Side-chain swaps in a minibinder against a phosphopantetheine-binding protein

The target is a phosphopantetheine-binding protein from Actinomycetes.

Target sequence: MSDDTGSAIDALDAAEFPLTRESVVADIAEVLGVERQAVTGGTDLIDHGLDSIRTMYLVEKWQALGVDIQFFDLVDDSTVDGWWRALEAKMKDGGGES

Starting binder: SPQRRAWRTLKQNVRTLKKIIEENGVTDEVEEELKDAFLPIIAAALPSEYGELRDQLIDSFEELIEENQ

Folding the sequences together gives this model.
């Protein structure tokens, strides 16, 4: 079945993305100066002290890893889950360009 | 802090404008009104010392407009 080969390759491609949810949480925790346990999916990052400058630092870090994310993609949802969904979407979109 | 208030202001306004654009699309007539609405939001939320970030936001907003025309 030729379709089975495509499914297995898709799973492997997803596993090779430059960011994981855990690495994103760790990056956020680092710029906030807190332990990763303090950063949960529903955490409002503004309430935890994230500002526009530290956000731009994260954006630039993730861009350097090859993720086509922009400040504008993140600014309207200040939760960890929202940011992960935006990053995941950009990685799936950009990962398909080869 | 001033930076945190600026972030919250930008968040609220960008969310509103994205919703308007995504729900209504952008005709040529509406495009001018959207651009006119965005510039003062940027100016109010980000002082001139954030010039590069202001430019990036303007560019991203114009791309969103183009994607919805």
């Amino acid at each position: 079945m030729s379709d089975d080969t495509g499914s297995a390759i898709d799973a492997l491609d997803a596993a090779e993305f430059p960011l994981t949810r855990e690495s994103v949480v760790a990056d956020i925790a680092e710029v906030l100066g807190v332990e990763r346990q303090a950063v949960t999916g529903g955490t409002d990052l503004i309430d935890h002290g994230l500002d526009s400058i530290r956000t731009m630092y994260l954006v630039e870090k993730w861009q350097a890893l090859g993720v086509d994310i922009q400040f504008f993609d993140l600014v309207d949802d200040s939760t960890v889950d929202g940011w992960w969904r935006a990053l995941e979407a950009k990685m799936k979109d950009g990962g398909g360009e080869s | 802090s001033p930076q945190r208030r600026a972030w919250r202001t930008l968040k609220q306004n960008v969310r509103t404008l994205k919703k308007i654009i995504e729900e209504n699309g952008v005709t040529d007539e509406v495009e001018e009104e959207l651009k006119d609405a965005f510039l003062p939001i940027i100016a109010a939320a980000l002082p001139s010392e954030y010039g590069e970030l202001r430019d990036q936001l303007i560019d991203s907003f114009e791309e969103l407009i183009e994607e919805n025309q």

All structures and binding outcomes here are computed predictions, and none is measured in an assay.

Adding L46->F to the binder should make binding much weaker. The binder's L46 sits in a loop and just grazes the target's S52. With phenylalanine there, the complex can no longer be modelled with confidence. The larger ring may not fit, though so faint a contact does little to explain the loss. The starting design remains the incumbent, the best so far.

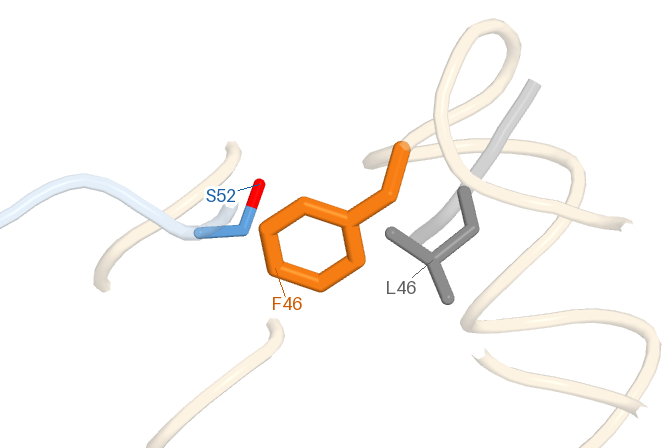
L46->F beside the target's S52, with the old side chain gray, the new one orange and target residues blue. In every panel, a dashed line is a polar contact in that particular model; the discussion ignores those that don't recur across predictions.

Q3->A + R5->E + L53->I + E62->K is predicted to be unfavorable for binding. In the binder's third helix, L53 rests on the target's M56 and F71, and isoleucine keeps both while reaching S52. Alanine drops Q3's faint touch on the target's D51, and positions 5 and 62 have no lasting contact either way. Elsewhere, the binder's V14 reaches the target's D76, but its F61 leaves the target's F72. That lost aromatic contact may matter, although no single swap can be blamed.

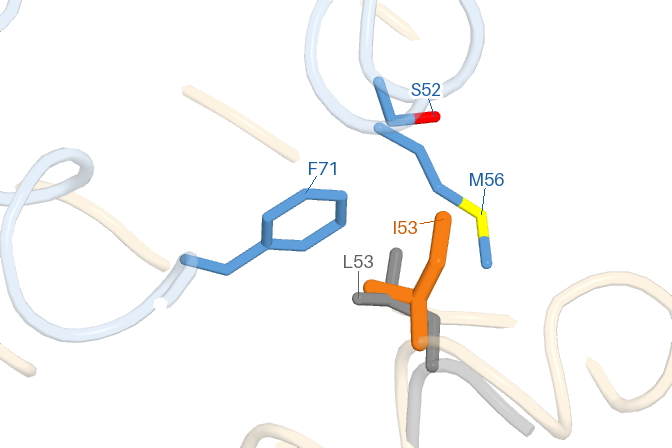
L53->I with the target's S52, M56 and F71.

The mutant Q3->Y + K11->Y + Y50->V + L53->V gives a predicted loss of affinity. In the binder's first helix, K11 forms a salt bridge with the target's D44. Tyrosine gives this up, while adding contact with the target's F71 and a hydrogen bond to the L74 backbone. The shorter V53 loses F71, V50 still meets the target's I53, and Y3 only brushes its S52. The binder's R4 and W7 also come off the target's I46, so the new contacts probably fail to repay the lost packing.

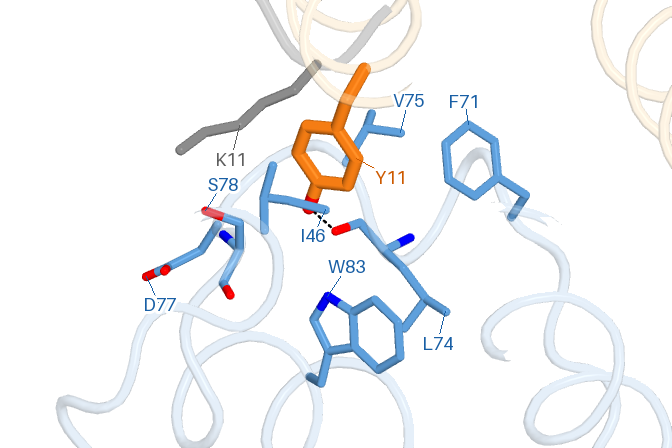
K11->Y with the target's I46, F71, L74, V75, D77, S78 and W83.

With L53->P, predicted affinity falls sharply. The leucine covers the target's M56 and F71, whereas the proline mutant has no reliable placement. Proline lacks the backbone NH that helical hydrogen bonding needs, so it probably distorts the third helix as well as removing a hydrophobic contact.

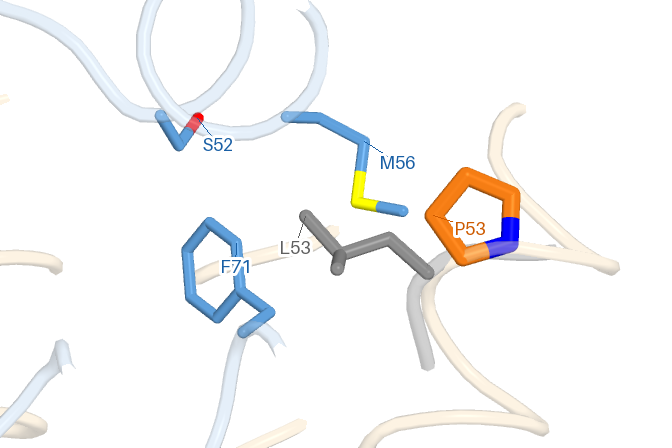
L53->P laid onto the earlier design's pose, near the target's S52, M56 and F71.

Adding R4->E + R8->E + K18->I + L46->V should weaken binding greatly. No trustworthy complex emerges. In the incumbent, both arginines lie against the target's I46, R8 pairs with its D47, and K18 pairs with its D76 while hydrogen bonding to its F72 backbone. The swaps strip positive charge from a helix facing aspartates and put negative charge in its place, a likely source of repulsion. Any part played by V46 cannot be separated out.

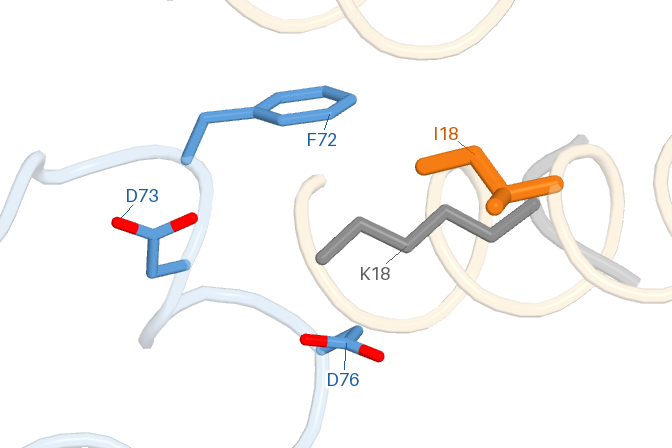
K18->I laid onto the earlier design's pose, near the target's F72, D73 and D76.

W7->F is favorable for predicted binding. The tryptophan, in the first helix, touches the target's I46, S52, T55, F71 and V75. Phenylalanine keeps all but S52 and adds the loop residues L50 and D51. The smaller ring seems to settle better against this loop while still covering the hydrophobic side chains around it. This mutant becomes the incumbent, and F7 is carried forward.

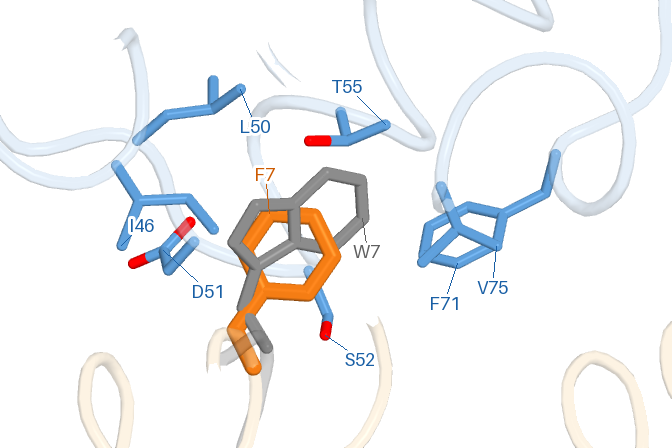
W7->F among the target's I46, L50, D51, S52, T55, F71 and V75.

For F7->W + K11->R + E52->D + Q56->E, the prediction is a large loss of affinity. Restoring tryptophan gives up the target's L50 and D51, reversing the previous gain. R11 makes a salt bridge with the target's D44, evidently not enough to compensate. The binder's position 52 stays out of contact, and its position 56 still only skims the target's M56 and Q70. The tryptophan probably accounts for part of the loss.

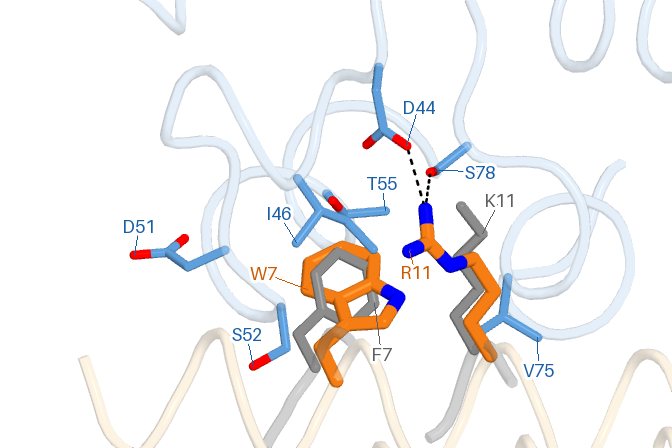
F7->W + K11->R with the target's D44, I46, D51, S52, T55, V75 and S78.

When K11->M is made alone, predicted affinity drops steeply. Methionine reaches the target's F71 but loses the lysine's contact with D76 and its hydrogen bond to S78. The binder's F7 and L10 also slip off the target's V75, though R15 moves onto it. In this setting, the extra hydrophobic contact apparently cannot replace the polar anchor and the packing around it.

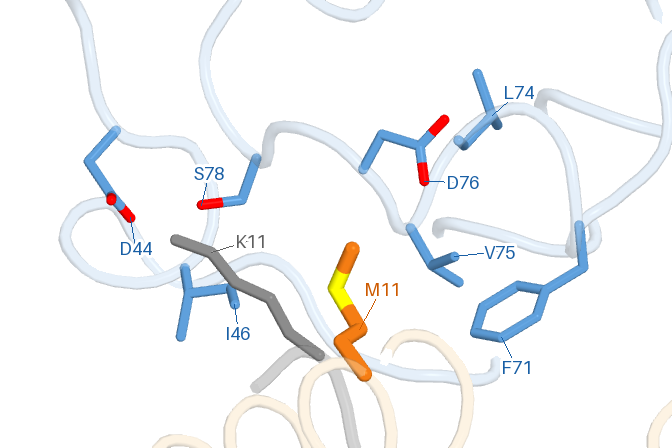
K11->M with the target's D44, I46, F71, L74, V75, D76 and S78.

Adding G25->E should make binding far weaker. Neither residue at this binder loop position has a lasting contact with the target, so the contacts do not explain the result. Glycine can adopt backbone angles that other residues resist, and the turn between the first two helices may depend on that.

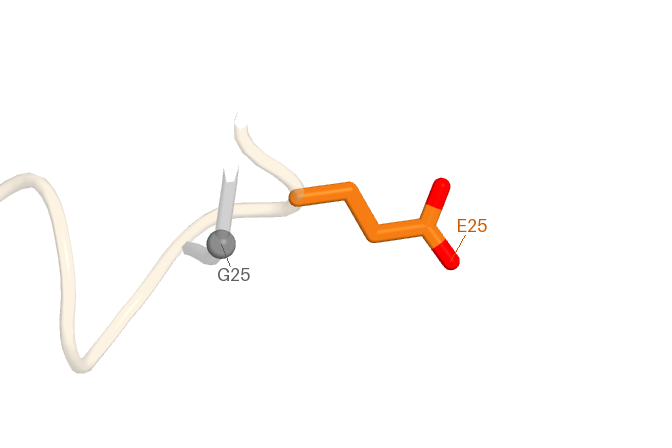
G25->E, with the old binder laid onto the new pose and no target residue close enough to draw.

R4->Y + K11->I + V14->F + F61->Q is predicted to be strongly unfavorable for binding. The mutant cannot be placed on the target with confidence. It gives up R4's hydrogen bond to the target's I46 backbone and K11's to S78. It also puts a bulky ring where V14 meets the target's F72 and V75, and a polar amide where F61 meets F72. Crowding on one side of F72 and lost cover on the other could both contribute.

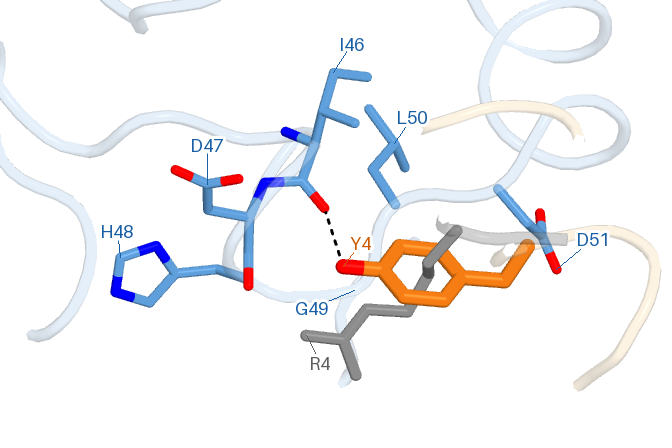
R4->Y beside the target's I46, D47, H48, G49, L50 and D51.

The mutant K11->M + V14->A + Y50->Q + Q56->W yields a large predicted gain in affinity. The binder's Q56, in the third helix, hardly reaches the target, whereas W56 spreads across the target's T55, M56, V59 and F71. M11 lies against the target's I46, F71 and V75, and A14 keeps the valine's contacts with F72 and V75. Q50 lets go of the target's I53, while the binder's L46 and L53 close in on the target's S52.

Burying a broad ring on a mostly hydrophobic patch is an attractive explanation, but no mutant isolates W56. K11->M was harmful alone, so either its new neighbors change its effect or the other swaps outweigh it. All four are carried forward with F7 in the new incumbent.

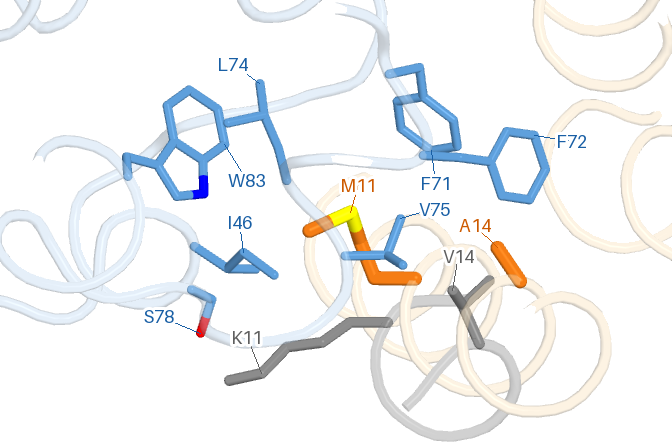
K11->M + V14->A with the target's I46, F71, F72, L74, V75, S78 and W83.

With M11->F + A14->L + K18->V + W56->L, predicted affinity falls a long way. F11 extends to the target's S78 and W83, and L14 adds F71. However, V18 keeps only its contact with the target's F72, losing the backbone hydrogen bond and the D76 salt bridge, while L56 uncovers the target's T55 and M56. More hydrophobic contact in the middle of the first helix does not seem to offset these losses.

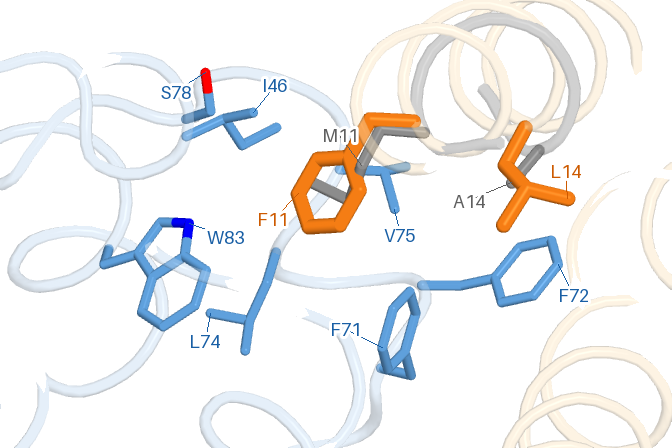
M11->F + A14->L with the target's I46, F71, F72, L74, V75, S78 and W83.

Adding K18->W should weaken binding substantially. The lysine lies along the target's F72, donates a hydrogen bond to its backbone and pairs with D76. Tryptophan holds no lasting contact at all, and the binder's R8 also loses a salt bridge with the target's D44. This single swap suggests that the site needs a slender, positively charged side chain, even with an aromatic residue close by.

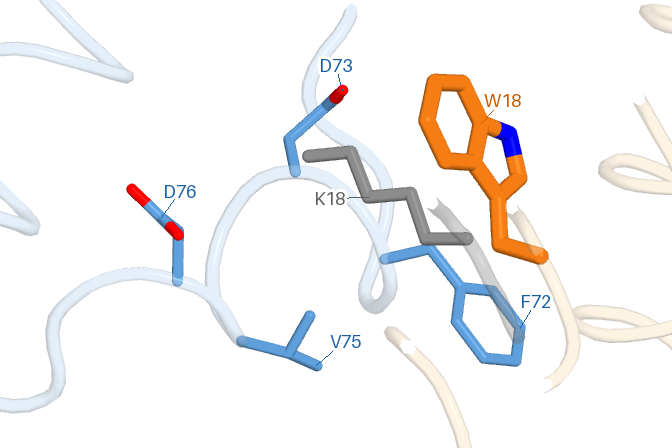
K18->W near the target's F72, D73, V75 and D76.

R4->I + L53->Y + L57->F + F61->W is unfavorable for predicted binding. I4 shifts from the target's I46 to G49. In the third helix, Y53 loses the target's S52, F57 picks it up while keeping F71, and W61 stays on F72. The binder's R8 loses its bridge to the target's D44, although W56 gains a hydrogen bond to the target's E60. The larger rings seem mostly to redistribute contacts, and no one swap stands out as the cause.

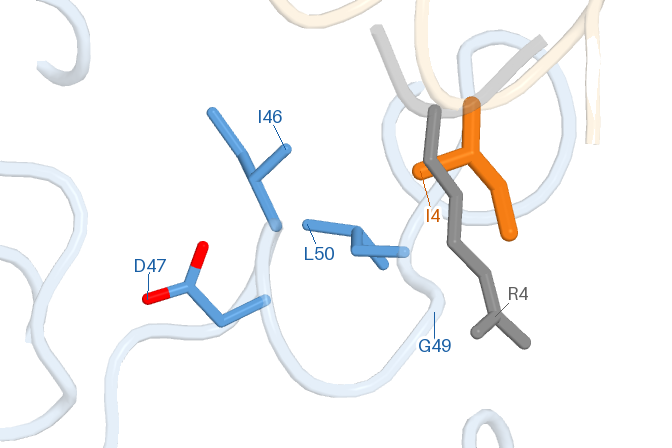
R4->I with the target's I46, D47, G49 and L50.

For R4->F + M11->A + K18->E + E52->Q, a large loss of affinity is predicted. No dependable binding geometry is found. Q52 removes a negative charge near the target's E60, which might help, but E18 introduces one where lysine paired with the target's D76. Alanine is also probably too short to fill M11's place against the target's I46, F71 and V75, and F4 replaces the arginine resting on I46.

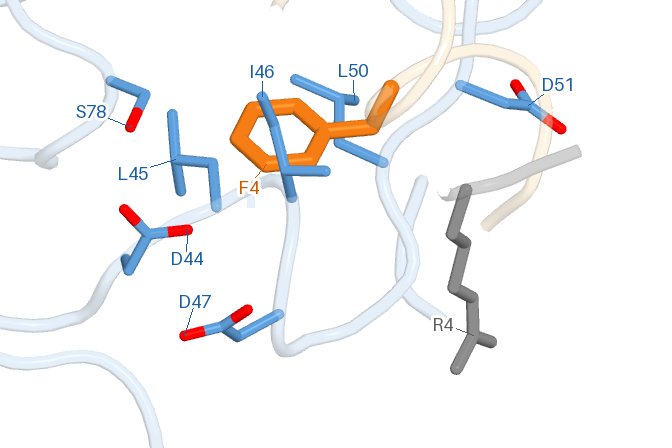
R4->F laid onto the earlier design's pose, near the target's D44, L45, I46, D47, L50, D51 and S78.

With M11->W + A14->R + K18->R + L57->F, predicted affinity declines sharply. The complex is too uncertain for new contacts to be read. Each swap enlarges a residue that already meets the target's F71, F72 or V75, so crowding is plausible. R14 also brings a charge to a hydrophobic spot. R18 preserves the lysine's charge, but its own effect is hidden by the other swaps.

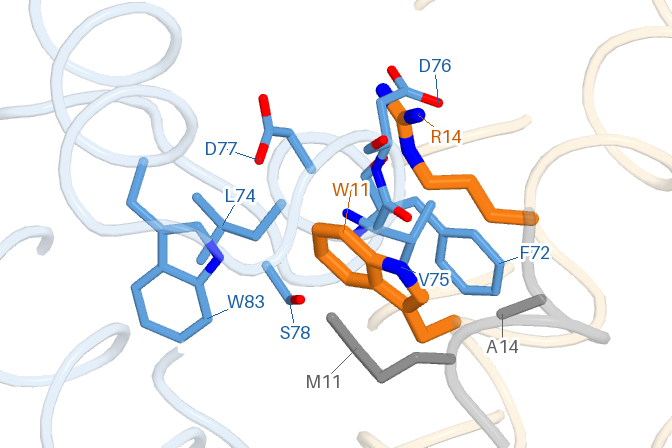
M11->W + A14->R laid onto the earlier design's pose, near the target's F72, L74, V75, D76, D77, S78 and W83.

Adding R4->W + M11->V + K18->W + F61->I should leave binding much weaker. Again the binder has no credible placement. K18->W was already damaging alone and may be enough to explain this. The other swaps remove the arginine beside the target's I46, shorten the side chain reaching its F71 and V75, and take a ring away from its F72.

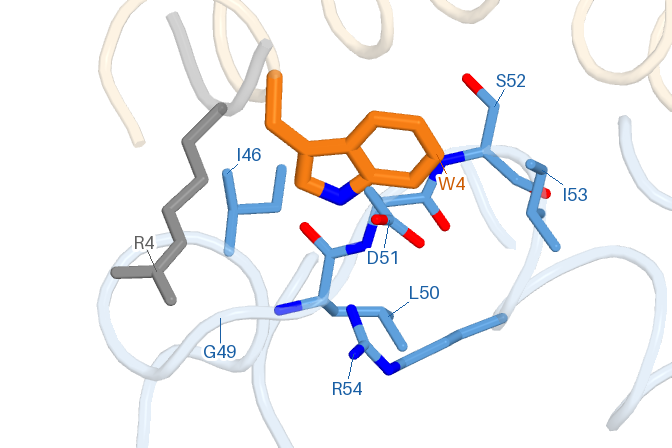
R4->W laid onto the earlier design's pose, near the target's I46, G49, L50, D51, S52, I53 and R54.

F7->M + A14->S + F38->I + L53->A is predicted to be unfavorable for binding. M7 keeps the target's I46, L50 and D51 but loses S52. In the second helix, I38 no longer reaches the target's F72, and A53 falls short of the target's M56. S14 adds contact with F71 but places a hydroxyl among hydrophobic groups. Together the swaps probably leave the interface less well filled.

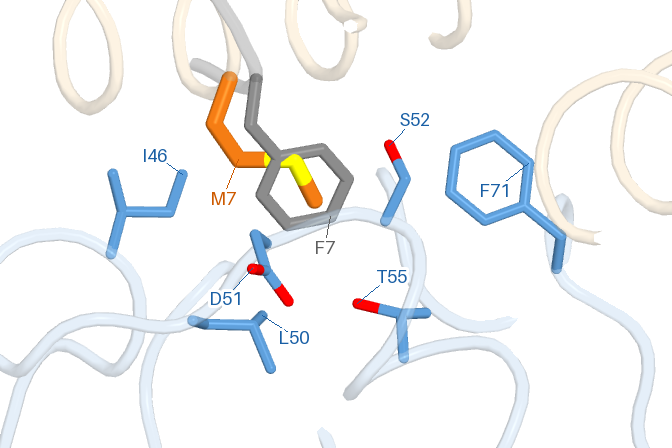
F7->M with the target's I46, L50, D51, S52, T55 and F71.

The best design overall carries W7->F + K11->M + V14->A + Y50->Q + Q56->W. Its modelled interface is confident, and it is predicted to bind much more tightly than the starting design.

Final binder: SPQRRAFRTLMQNARTLKKIIEENGVTDEVEEELKDAFLPIIAAALPSEQGELRDWLIDSFEELIEENQ

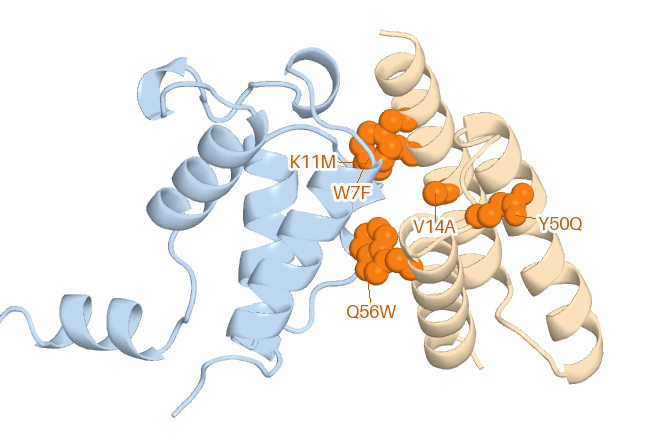
The final complex, with the target pale blue, the binder pale orange and the side chains that differ from the start as orange spheres.

The predictions favor a binder that covers this target's hydrophobic face with well-fitted side chains. At binder position 7, phenylalanine suits the target's I46 and the L50 loop better than tryptophan. The best combination has tryptophan at 56 over the target's T55, M56, V59 and F71, with methionine at 11 and a small alanine at 14 against its V75, although that methionine is unfavorable when introduced alone. The binder's L53 and L57 cover the target's M56 and F71, and its F38, F61 and L64 surround the target's F72.

Around this core, the predictions favor positive charge facing the target's aspartates: the binder's R8 toward D44 and D47, and its R15 and K18 toward D76. K18 has the clearest support, and every mutant that replaces it or R4 is predicted to bind worse, though R4 is never changed alone. They also favor keeping the binder's loop residues G25 and L46. They argue against acidic residues opposite the aspartates, proline in the third helix, and either enlarging or trimming several core side chains at once.